The target is a DUF2999 family protein from bacteria, and the binder is a nanobody (VHH) of 119 residues; both chains are numbered sequentially from their first residue.

Target sequence: MQDVGQMLKDMNLDVTKIQEIAAAAQGNPFAALSKMQELGISMETLQKLMGAVMANPQAFLDMATQAGVPSETLDSVKDQLKRFT

Starting nanobody, the first baseline: QVQLVESGGGLVQAGGSLRLSCAASGITVSSVGMGWYRQAPGKERELVAGIESDDDSTYYADSVKGRFTISRDNAKNTVYLQMNSLKPEDTAVYYCAALAFSGSDFFYWGQGTQVTVSS

Here is the predicted structure of the unmutated complex.
Amino acid sequence: MQDVGQMLKDMNLDVTKIQEIAAAAQGNPFAALSKMQELGISMETLQKLMGAVMANPQAFLDMATQAGVPSETLDSVKDQLKRFT
Amino acid sequence: QVQLVESGGGLVQAGGSLRLSCAASGITVSSVGMGWYRQAPGKERELVAGIESDDDSTYYADSVKGRFTISRDNAKNTVYLQMNSLKPEDTAVYYCAALAFSGSDFFYWGQGTQVTVSS
Repeated sequence: MQDVGQMLKDMNLDVTKIQEIAAAAQGNPFAALSKMQELGISMETLQKLMGAVMANPQAFLDMATQAGVPSETLDSVKDQLKRFT
Repeated sequence: QVQLVESGGGLVQAGGSLRLSCAASGITVSSVGMGWYRQAPGKERELVAGIESDDDSTYYADSVKGRFTISRDNAKNTVYLQMNSLKPEDTAVYYCAALAFSGSDFFYWGQGTQVTVSS
């Protein structure tokens, strides 16, 4: 099982950055991907992260909850992740 | 197996136009998000345009907005990028991408097609 929590730390993603990505994603998933690159996430890292998140979405959501991401943001992220299944 | 094949690149003078094509097999272009990325020398691959599966909503990078148009032909299972008013800074290898999760893969990529815009 890939460690999504460590990936988030390595990317220096905090709650504020996660909320920015989730807000961008509400309009279009490509906008979220663009925002991630704007925040300094390399394409290689982005591909690994998305693969890990999609392999175990609940583990990602649980970690984001523990990090303090608001439930409204997590619900939005959960809905956006369904678009890739 | 998923295969994306780009075509339509080439050398064009600034102010000119090109249309890139991405023929897909192994996936249905209307069922997944489809996008175009580009990579200029010395830079990371960047998102240029995307089109959603659900409602055909589109995304464009600010640098191409108003000049590039992404579109989809479901009957041909092909995605296009119409590039107008080309600038030298648009010079890059352009990659078609499918946003589809399978196993641990999230992106499927084509081989790329070179676009060179001379001043």

The structures here are computed models, and every statement about better or worse binding is a prediction drawn from such models, not a laboratory measurement.

The first mutant combined G50Q and E52P in CDR2 with F107L in CDR3. Its predicted affinity decreased sharply, so the baseline stayed as it was. In the baseline, Glu52 lay against the target's Asn28 and Pro29 and formed a salt bridge with its Arg83, while Phe107 covered the target's Leu33, Met43, Leu46 and Gln47. Gly50 only brushed the target's Phe30. The mutant had no reliably modelled placement, so there are no new contacts to compare. A bulky glutamine in place of glycine may have caused crowding, but the three mutations can't be separated.

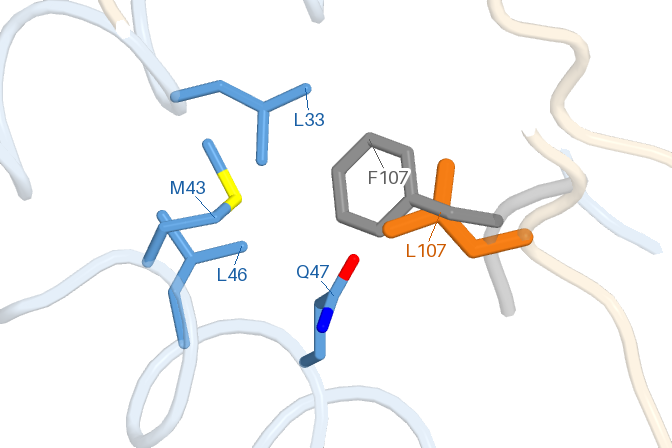
F107L laid onto the earlier design's pose, with the old side chain in gray, the new one in orange and the target's Leu33, Met43, Leu46 and Gln47 in blue. In every panel, a dashed line is a polar contact in that particular model; the discussion ignores those that don't recur across predictions.

Next came S57V and Y59Q in CDR2 with L99Y in CDR3. This mutant, too, was a far poorer predicted binder than the baseline, which was kept. Ser57 had hydrogen-bonded to the target's Asn28. Tyr59 had rested on the target's Phe30, Ala31 and Ser34, with a hydrogen bond to Ser34, and Leu99 had filled a greasy patch formed by the target's Phe30, Leu33 and Phe84. Again the model gave no dependable pose. One plausible factor is that glutamine lacks the aromatic ring Tyr59 laid over that surface, though the other two mutations may share the blame.

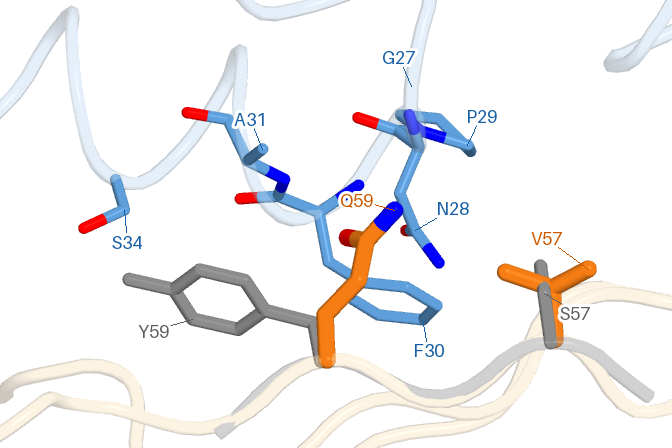
S57V and Y59Q laid onto the earlier design's pose, near the target's Gly27, Asn28, Pro29, Phe30, Ala31 and Ser34.

The third mutant carried a single mutation, E52Q, in CDR2. It was predicted to boost binding and became the new baseline. Glu52 had paired with the target's Arg83; Gln52 gave up that salt bridge and settled against the target's Pro29 and Phe30. Arg83 did not go unpartnered, because the binder's Asp55 now formed a salt bridge with it and Ser57 a hydrogen bond. Perhaps removing one negative charge left the arginine free to pair with its neighbors. Leu99 lost its contact with the target's Leu33, evidently at no net cost.

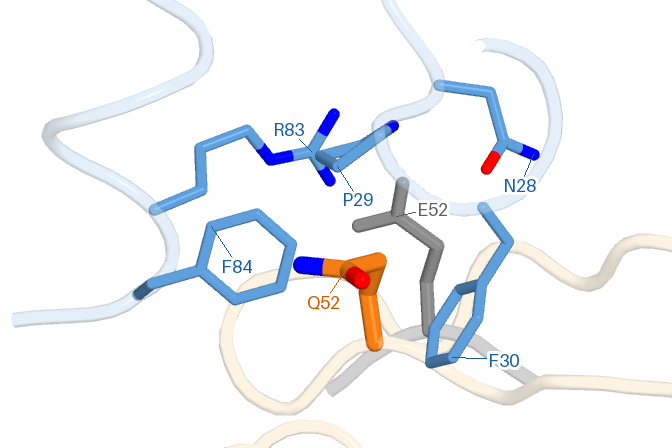
E52Q, with the target's Asn28, Pro29, Phe30, Arg83 and Phe84.

S104R placed a long, positively charged side chain in CDR3. Predicted affinity was essentially unchanged, and the baseline was retained. Ser104 had only grazed the target's Gly51, and Arg104 did no more. Elsewhere, the binder's Trp109 gained contact with the target's Gln47, while Ser57 lost its hydrogen bond to Arg83. The likely reading is that position 104 sits at the margin, where even a large change of size and charge finds little to act on.

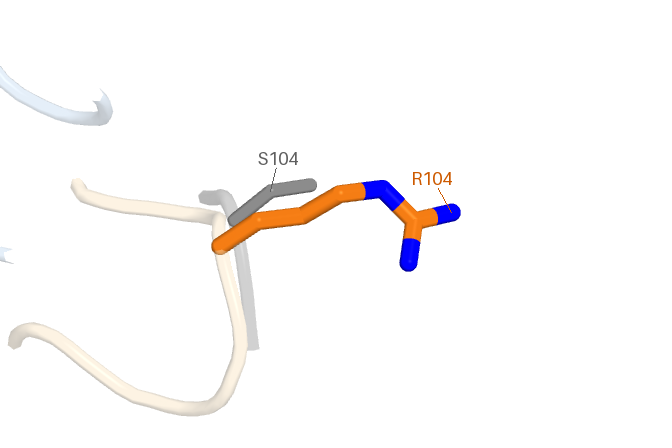
S104R, with no target residue close enough to be drawn.

The following mutant joined D54Y and S57N in CDR2 to A100K in CDR3. Its predicted binding was level with the baseline, which stayed in place. Asp54 had formed a salt bridge with the target's Arg83, and Tyr54 had no steady contact. Asn57 exchanged Ser57's hydrogen bond to Arg83 for one from its side chain to the backbone of the target's Gly27, and its own backbone bonded to Asn28. Lys100 grazed the target's Phe84. Gains near the loop may have offset the lost salt bridge, but the contacts alone can't prove it.

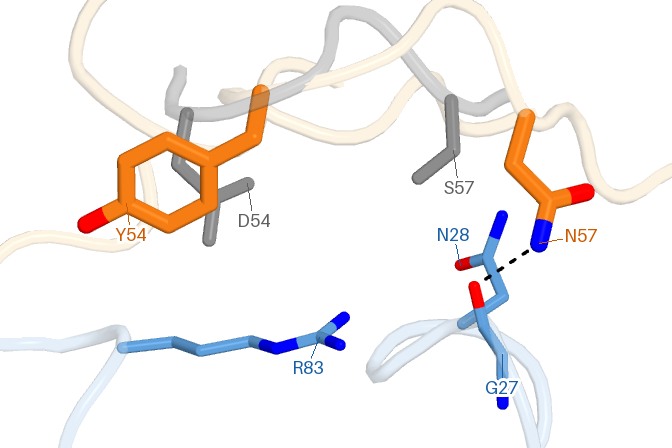
D54Y and S57N, with the target's Gly27, Asn28 and Arg83.

D54N and D55N then replaced two acids in CDR2, alongside L99Q in CDR3. Predicted affinity decreased by a wide margin, leaving the baseline unchanged. Both aspartates had formed salt bridges with the target's Arg83, and neither asparagine kept a steady contact. Ser57 also lost its hydrogen bond to that arginine. Gln99 still touched the target's Phe30 and Phe84, but a polar side chain is a poor match for such greasy neighbors. Lost charge and misplaced polarity could both have contributed, and this mutant doesn't divide the damage between them.

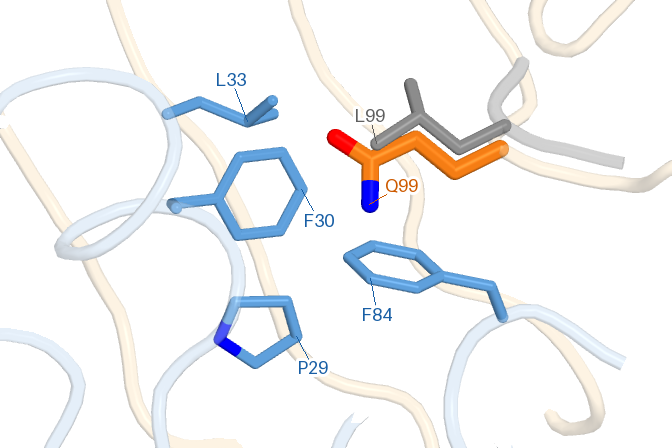
L99Q, with the target's Pro29, Phe30, Leu33 and Phe84.

Q52E restored the original CDR2 glutamate, in company with L99I and F101Y in CDR3. The result was a poorer predicted binder, and the baseline kept Gln52, Leu99 and Phe101. Glu52 recovered its salt bridge with the target's Arg83, but Asp55 and Ser57 both lost their bonds to it. Ile99 held the greasy patch and even touched Leu33, while Tyr101 gained hydrogen bonds to the backbone of the target's Ala55 and Phe84. More contacts did not mean better predicted binding here. Competition among the acids for one arginine is a possible reason.

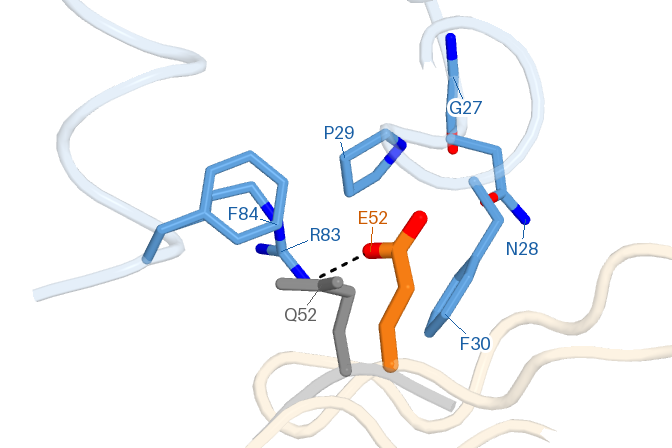
Q52E, with the target's Gly27, Asn28, Pro29, Phe30, Arg83 and Phe84.

S57N returned in the next mutant, together with A100K and F101Y. This combination was predicted to boost binding, and all three mutations entered the baseline. Asn57 hydrogen-bonded to the target's Asn28 in place of Ser57's bond to Arg83. Lys100 skimmed the target's Phe84 and Thr85. Tyr101 kept Phe101's contacts with the target's Gly51, Met54 and Ala55, and its backbone bonded to that of Phe84. Phe107 also came to rest on the target's Met43 and Met50. Tyrosine keeps the aromatic ring, which probably explains why the contacts at 101 survived; the gain itself belongs to the trio.

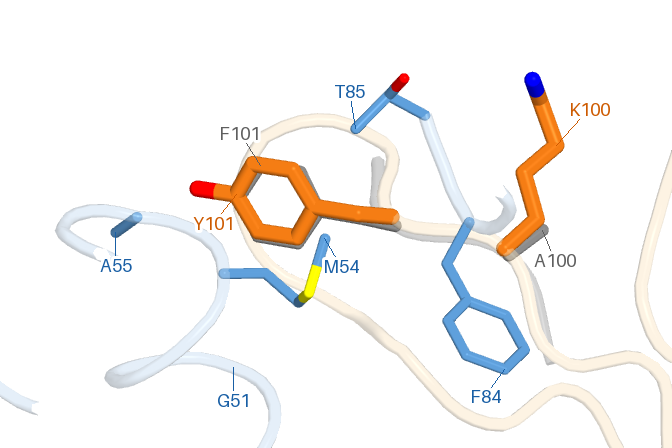
A100K and F101Y, with the target's Gly51, Met54, Ala55, Phe84 and Thr85.

G35S in CDR1, N57Y in CDR2 and F106I in CDR3 were tried together. Predicted affinity fell steeply, so none was carried forward. Ser35 pressed on the target's Phe30, which Gly35 had barely reached. Tyr57 lay against the target's Asn28 but lost the hydrogen bond. Ile106 kept the target's Met50 and Phe84 and gave up Met54, perhaps because it is smaller than phenylalanine and has no ring. Glu44 also lost its hydrogen bond to the backbone of the target's Met43. Which mutation did most harm is unresolved.

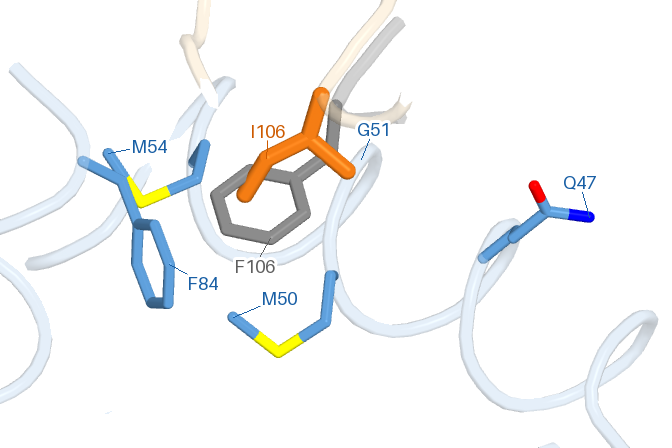
F106I, with the target's Gln47, Met50, Gly51, Met54 and Phe84.

V29I added a little bulk in CDR1. It made no real difference to predicted binding, and the baseline stood. Neither Val29 nor Ile29 had a steady contact with the target. Swapping one greasy side chain for a slightly larger one, away from the interface, would be expected to matter little.

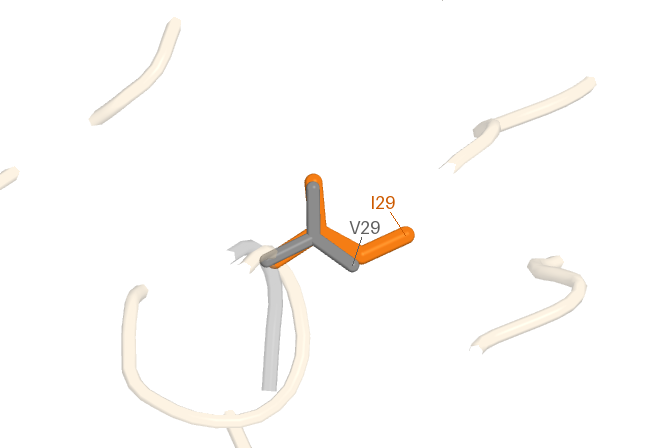
V29I, with no target residue close enough to be drawn.

Three CDR2 mutations followed at once: I51V, D54H and N57D. Predicted affinity held steady, and the baseline was not replaced. Val51 skimmed the target's Phe30 just as Ile51 had. His54 lost the salt bridge with the target's Arg83, and Asp57 merely grazed Gly27 and Asn28 where Asn57 had hydrogen-bonded. As with D54Y, the loss of Asp54's charge was tolerated, possibly because Asp55 still offered the arginine a negative partner.

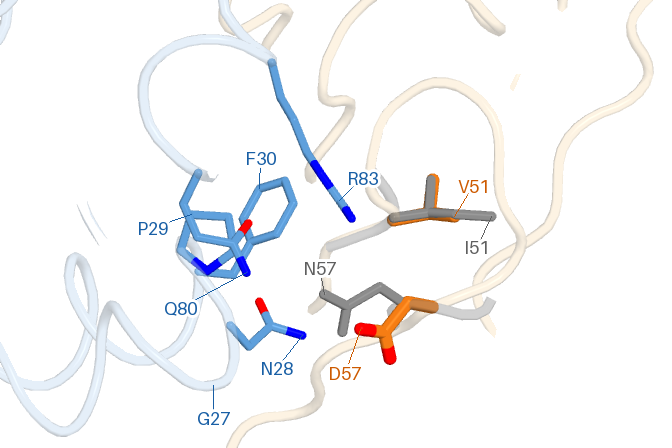
I51V and N57D, with the target's Gly27, Asn28, Pro29, Phe30, Gln80 and Arg83.

S53A trimmed a hydroxyl from CDR2. Predicted binding was about equal to the baseline's, which remained. Ser53 had only brushed the target's Arg83; in the mutant, the backbone of Ala53 hydrogen-bonded to it. Thr58's backbone lost its bond to the target's Asn28, and Tyr101 left Gly51. A backbone bond doesn't need the serine hydroxyl, which may be why alanine sufficed.

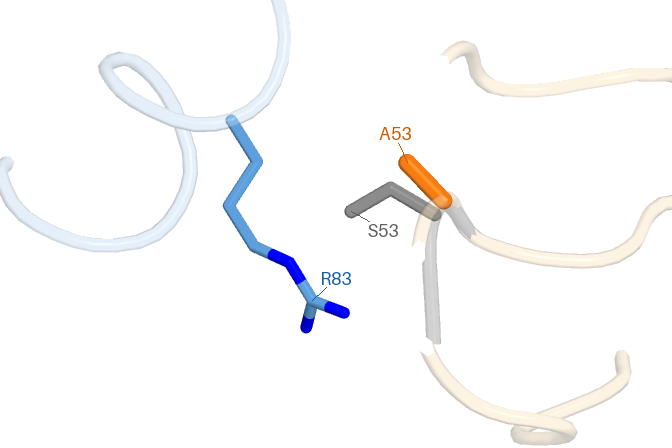
S53A, with the target's Arg83.

S31P in CDR1, Y59F in CDR2 and L99I in CDR3 made up the next mutant. It was predicted to diminish binding, and the baseline was left alone. Pro31 grazed the target's Arg83 much as Ser31 had, and Ile99 kept Leu99's contacts with Phe30 and Phe84. Phe59 still covered the target's Phe30, Ala31 and Ser34, but without a hydroxyl it could not keep the hydrogen bond to Ser34. That is a reasonable suspect, though not an isolated one.

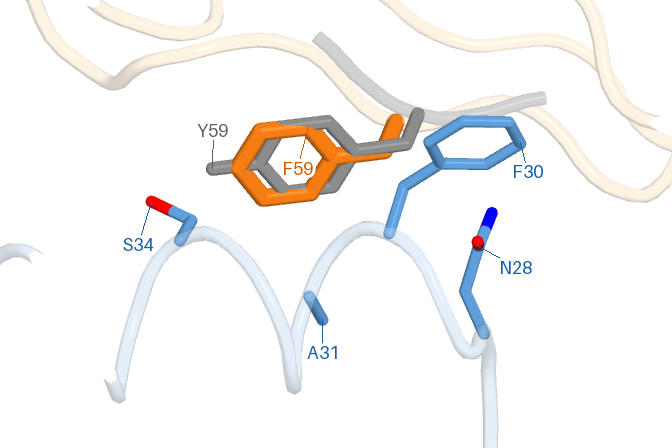
Y59F, with the target's Asn28, Phe30, Ala31 and Ser34.

F107M was then tested alone in CDR3. Predicted affinity dropped heavily, and Phe107 stayed in the baseline. Phe107 had spread over the target's Leu33, Met43, Gln47 and Met50, whereas Met107 kept only Gln47. Leu99 and Phe106 picked up contact with Leu33, but this did not compensate. Methionine is greasy yet has no aromatic ring, so it probably covered this surface less well in this context.

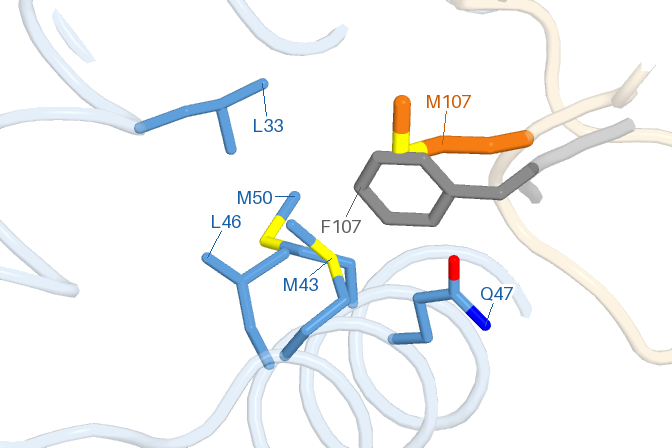
F107M, with the target's Leu33, Met43, Leu46, Gln47 and Met50.

N57G removed the side chain of Asn57 in CDR2. The mutant matched the baseline in predicted affinity, and the baseline was kept. The hydrogen bond to the target's Asn28 vanished, and Gly57 made no steady contact. That bond therefore seems to have contributed little on its own, perhaps because a polar contact at the edge competes with water.

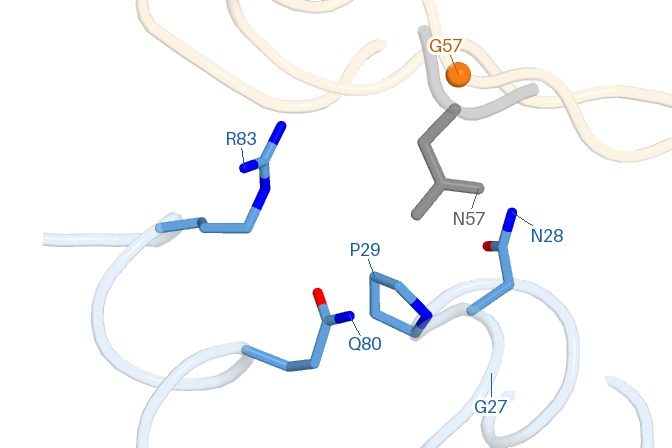
N57G, with the target's Gly27, Asn28, Pro29, Gln80 and Arg83.

Y59I in CDR2 was joined by F106W and F107W in CDR3. This was a much poorer predicted binder, and the baseline did not change. Ile59 touched the target's Asn28, Phe30 and Ala31 but lost the hydrogen bond to Ser34. Trp106 reached more of the target, adding Gln47 and Gly51, while Trp107 swapped Met50 for Leu46. Tyr101 let go of Gly51 and Ala55. The larger tryptophans may have displaced their neighbor, so extra contact at one position did not help the whole.

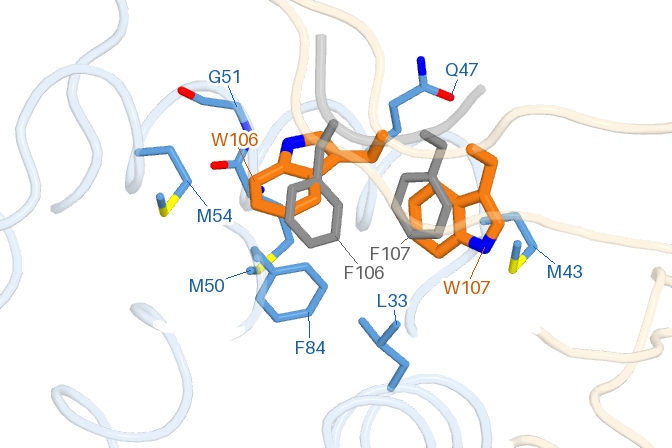
F106W and F107W, with the target's Leu33, Met43, Gln47, Met50, Gly51, Met54 and Phe84.

G35S came back with Y101F and F107M. Predicted binding was again far weaker, and the baseline held. Ser35 pressed on the target's Phe30, Phe101 shifted to Met50, Met54 and Phe84 and lost its backbone bond to Phe84, and Met107 had no steady contact at all. F107M alone had already brought a large drop, so it may account for much of this one, but the other two mutations can't be cleared.

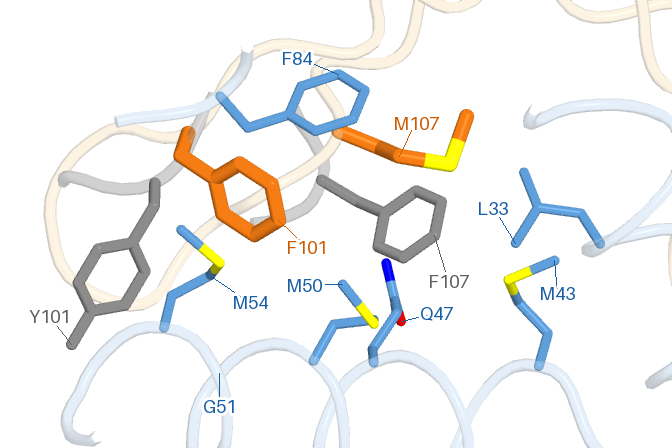
Y101F and F107M, with the target's Leu33, Met43, Gln47, Met50, Gly51, Met54 and Phe84.

V32T and G33P in CDR1 accompanied another F107M. Predicted affinity increased, and all three mutations joined the baseline. Thr32, like Val32, made no steady contact. Pro33 packed against the target's Pro29, Phe30 and Phe84, where Gly33 had only brushed the last two. Met107 held Met43 and Gln47, and its backbone bonded to Gln47. Since F107M alone had been harmful, its effect evidently depends on its surroundings; Pro33's added greasy surface is a likely help, though V32T was never separated from it.

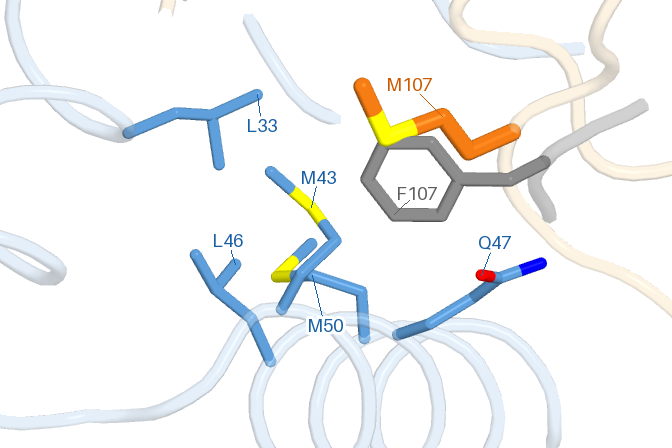
F107M, with the target's Leu33, Met43, Leu46, Gln47 and Met50.

That mutant was the overall best, with a predicted affinity far above the starting design's. It differs from the start by V32T, G33P, E52Q, S57N, A100K, F101Y and F107M.

Best design: QVQLVESGGGLVQAGGSLRLSCAASGITVSSTPMGWYRQAPGKERELVAGIQSDDDNTYYADSVKGRFTISRDNAKNTVYLQMNSLKPEDTAVYYCAALKYSGSDFMYWGQGTQVTVSS

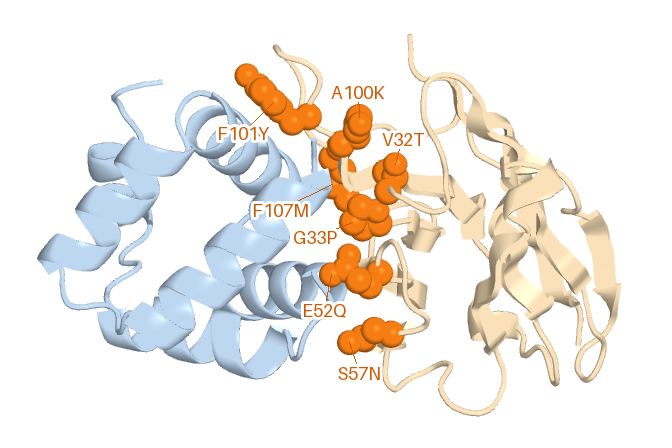
The whole complex, with the target in pale blue, the binder in pale orange and the side chains that differ from the start as orange spheres.

What the predictions favor is a greasy center with a lighter polar rim. The target's Phe30, Leu33 and Phe84 suit Leu99: tyrosine, glutamine and isoleucine there all appeared in weaker mutants, though never alone. Proline at 33 adds to this patch. Around the target's Met43, Gln47, Met50 and Met54, Phe106 is best left in place, since isoleucine and tryptophan both came with large losses, in company. Position 107 needs a greasy side chain, but methionine worked only alongside V32T and G33P. An aromatic at 101 fits, and Tyr59 looks worth keeping, as every mutant that replaced it did worse.

At the rim, the target's Arg83 favors a measured use of charge: glutamine at 52, with Asp55 as the acidic partner. Asp54 appears dispensable, while losing both aspartates coincided with a large drop that also involved L99Q. Position 57 tolerates serine, asparagine, aspartate or glycine, but valine and tyrosine appeared only in much weaker combinations. Positions 29, 51, 53 and 104 offered little to gain in the changes tried. Above all, the predictions advise against bulk at Gly35, which featured in two steep losses, and against judging a mutation by its number of contacts alone.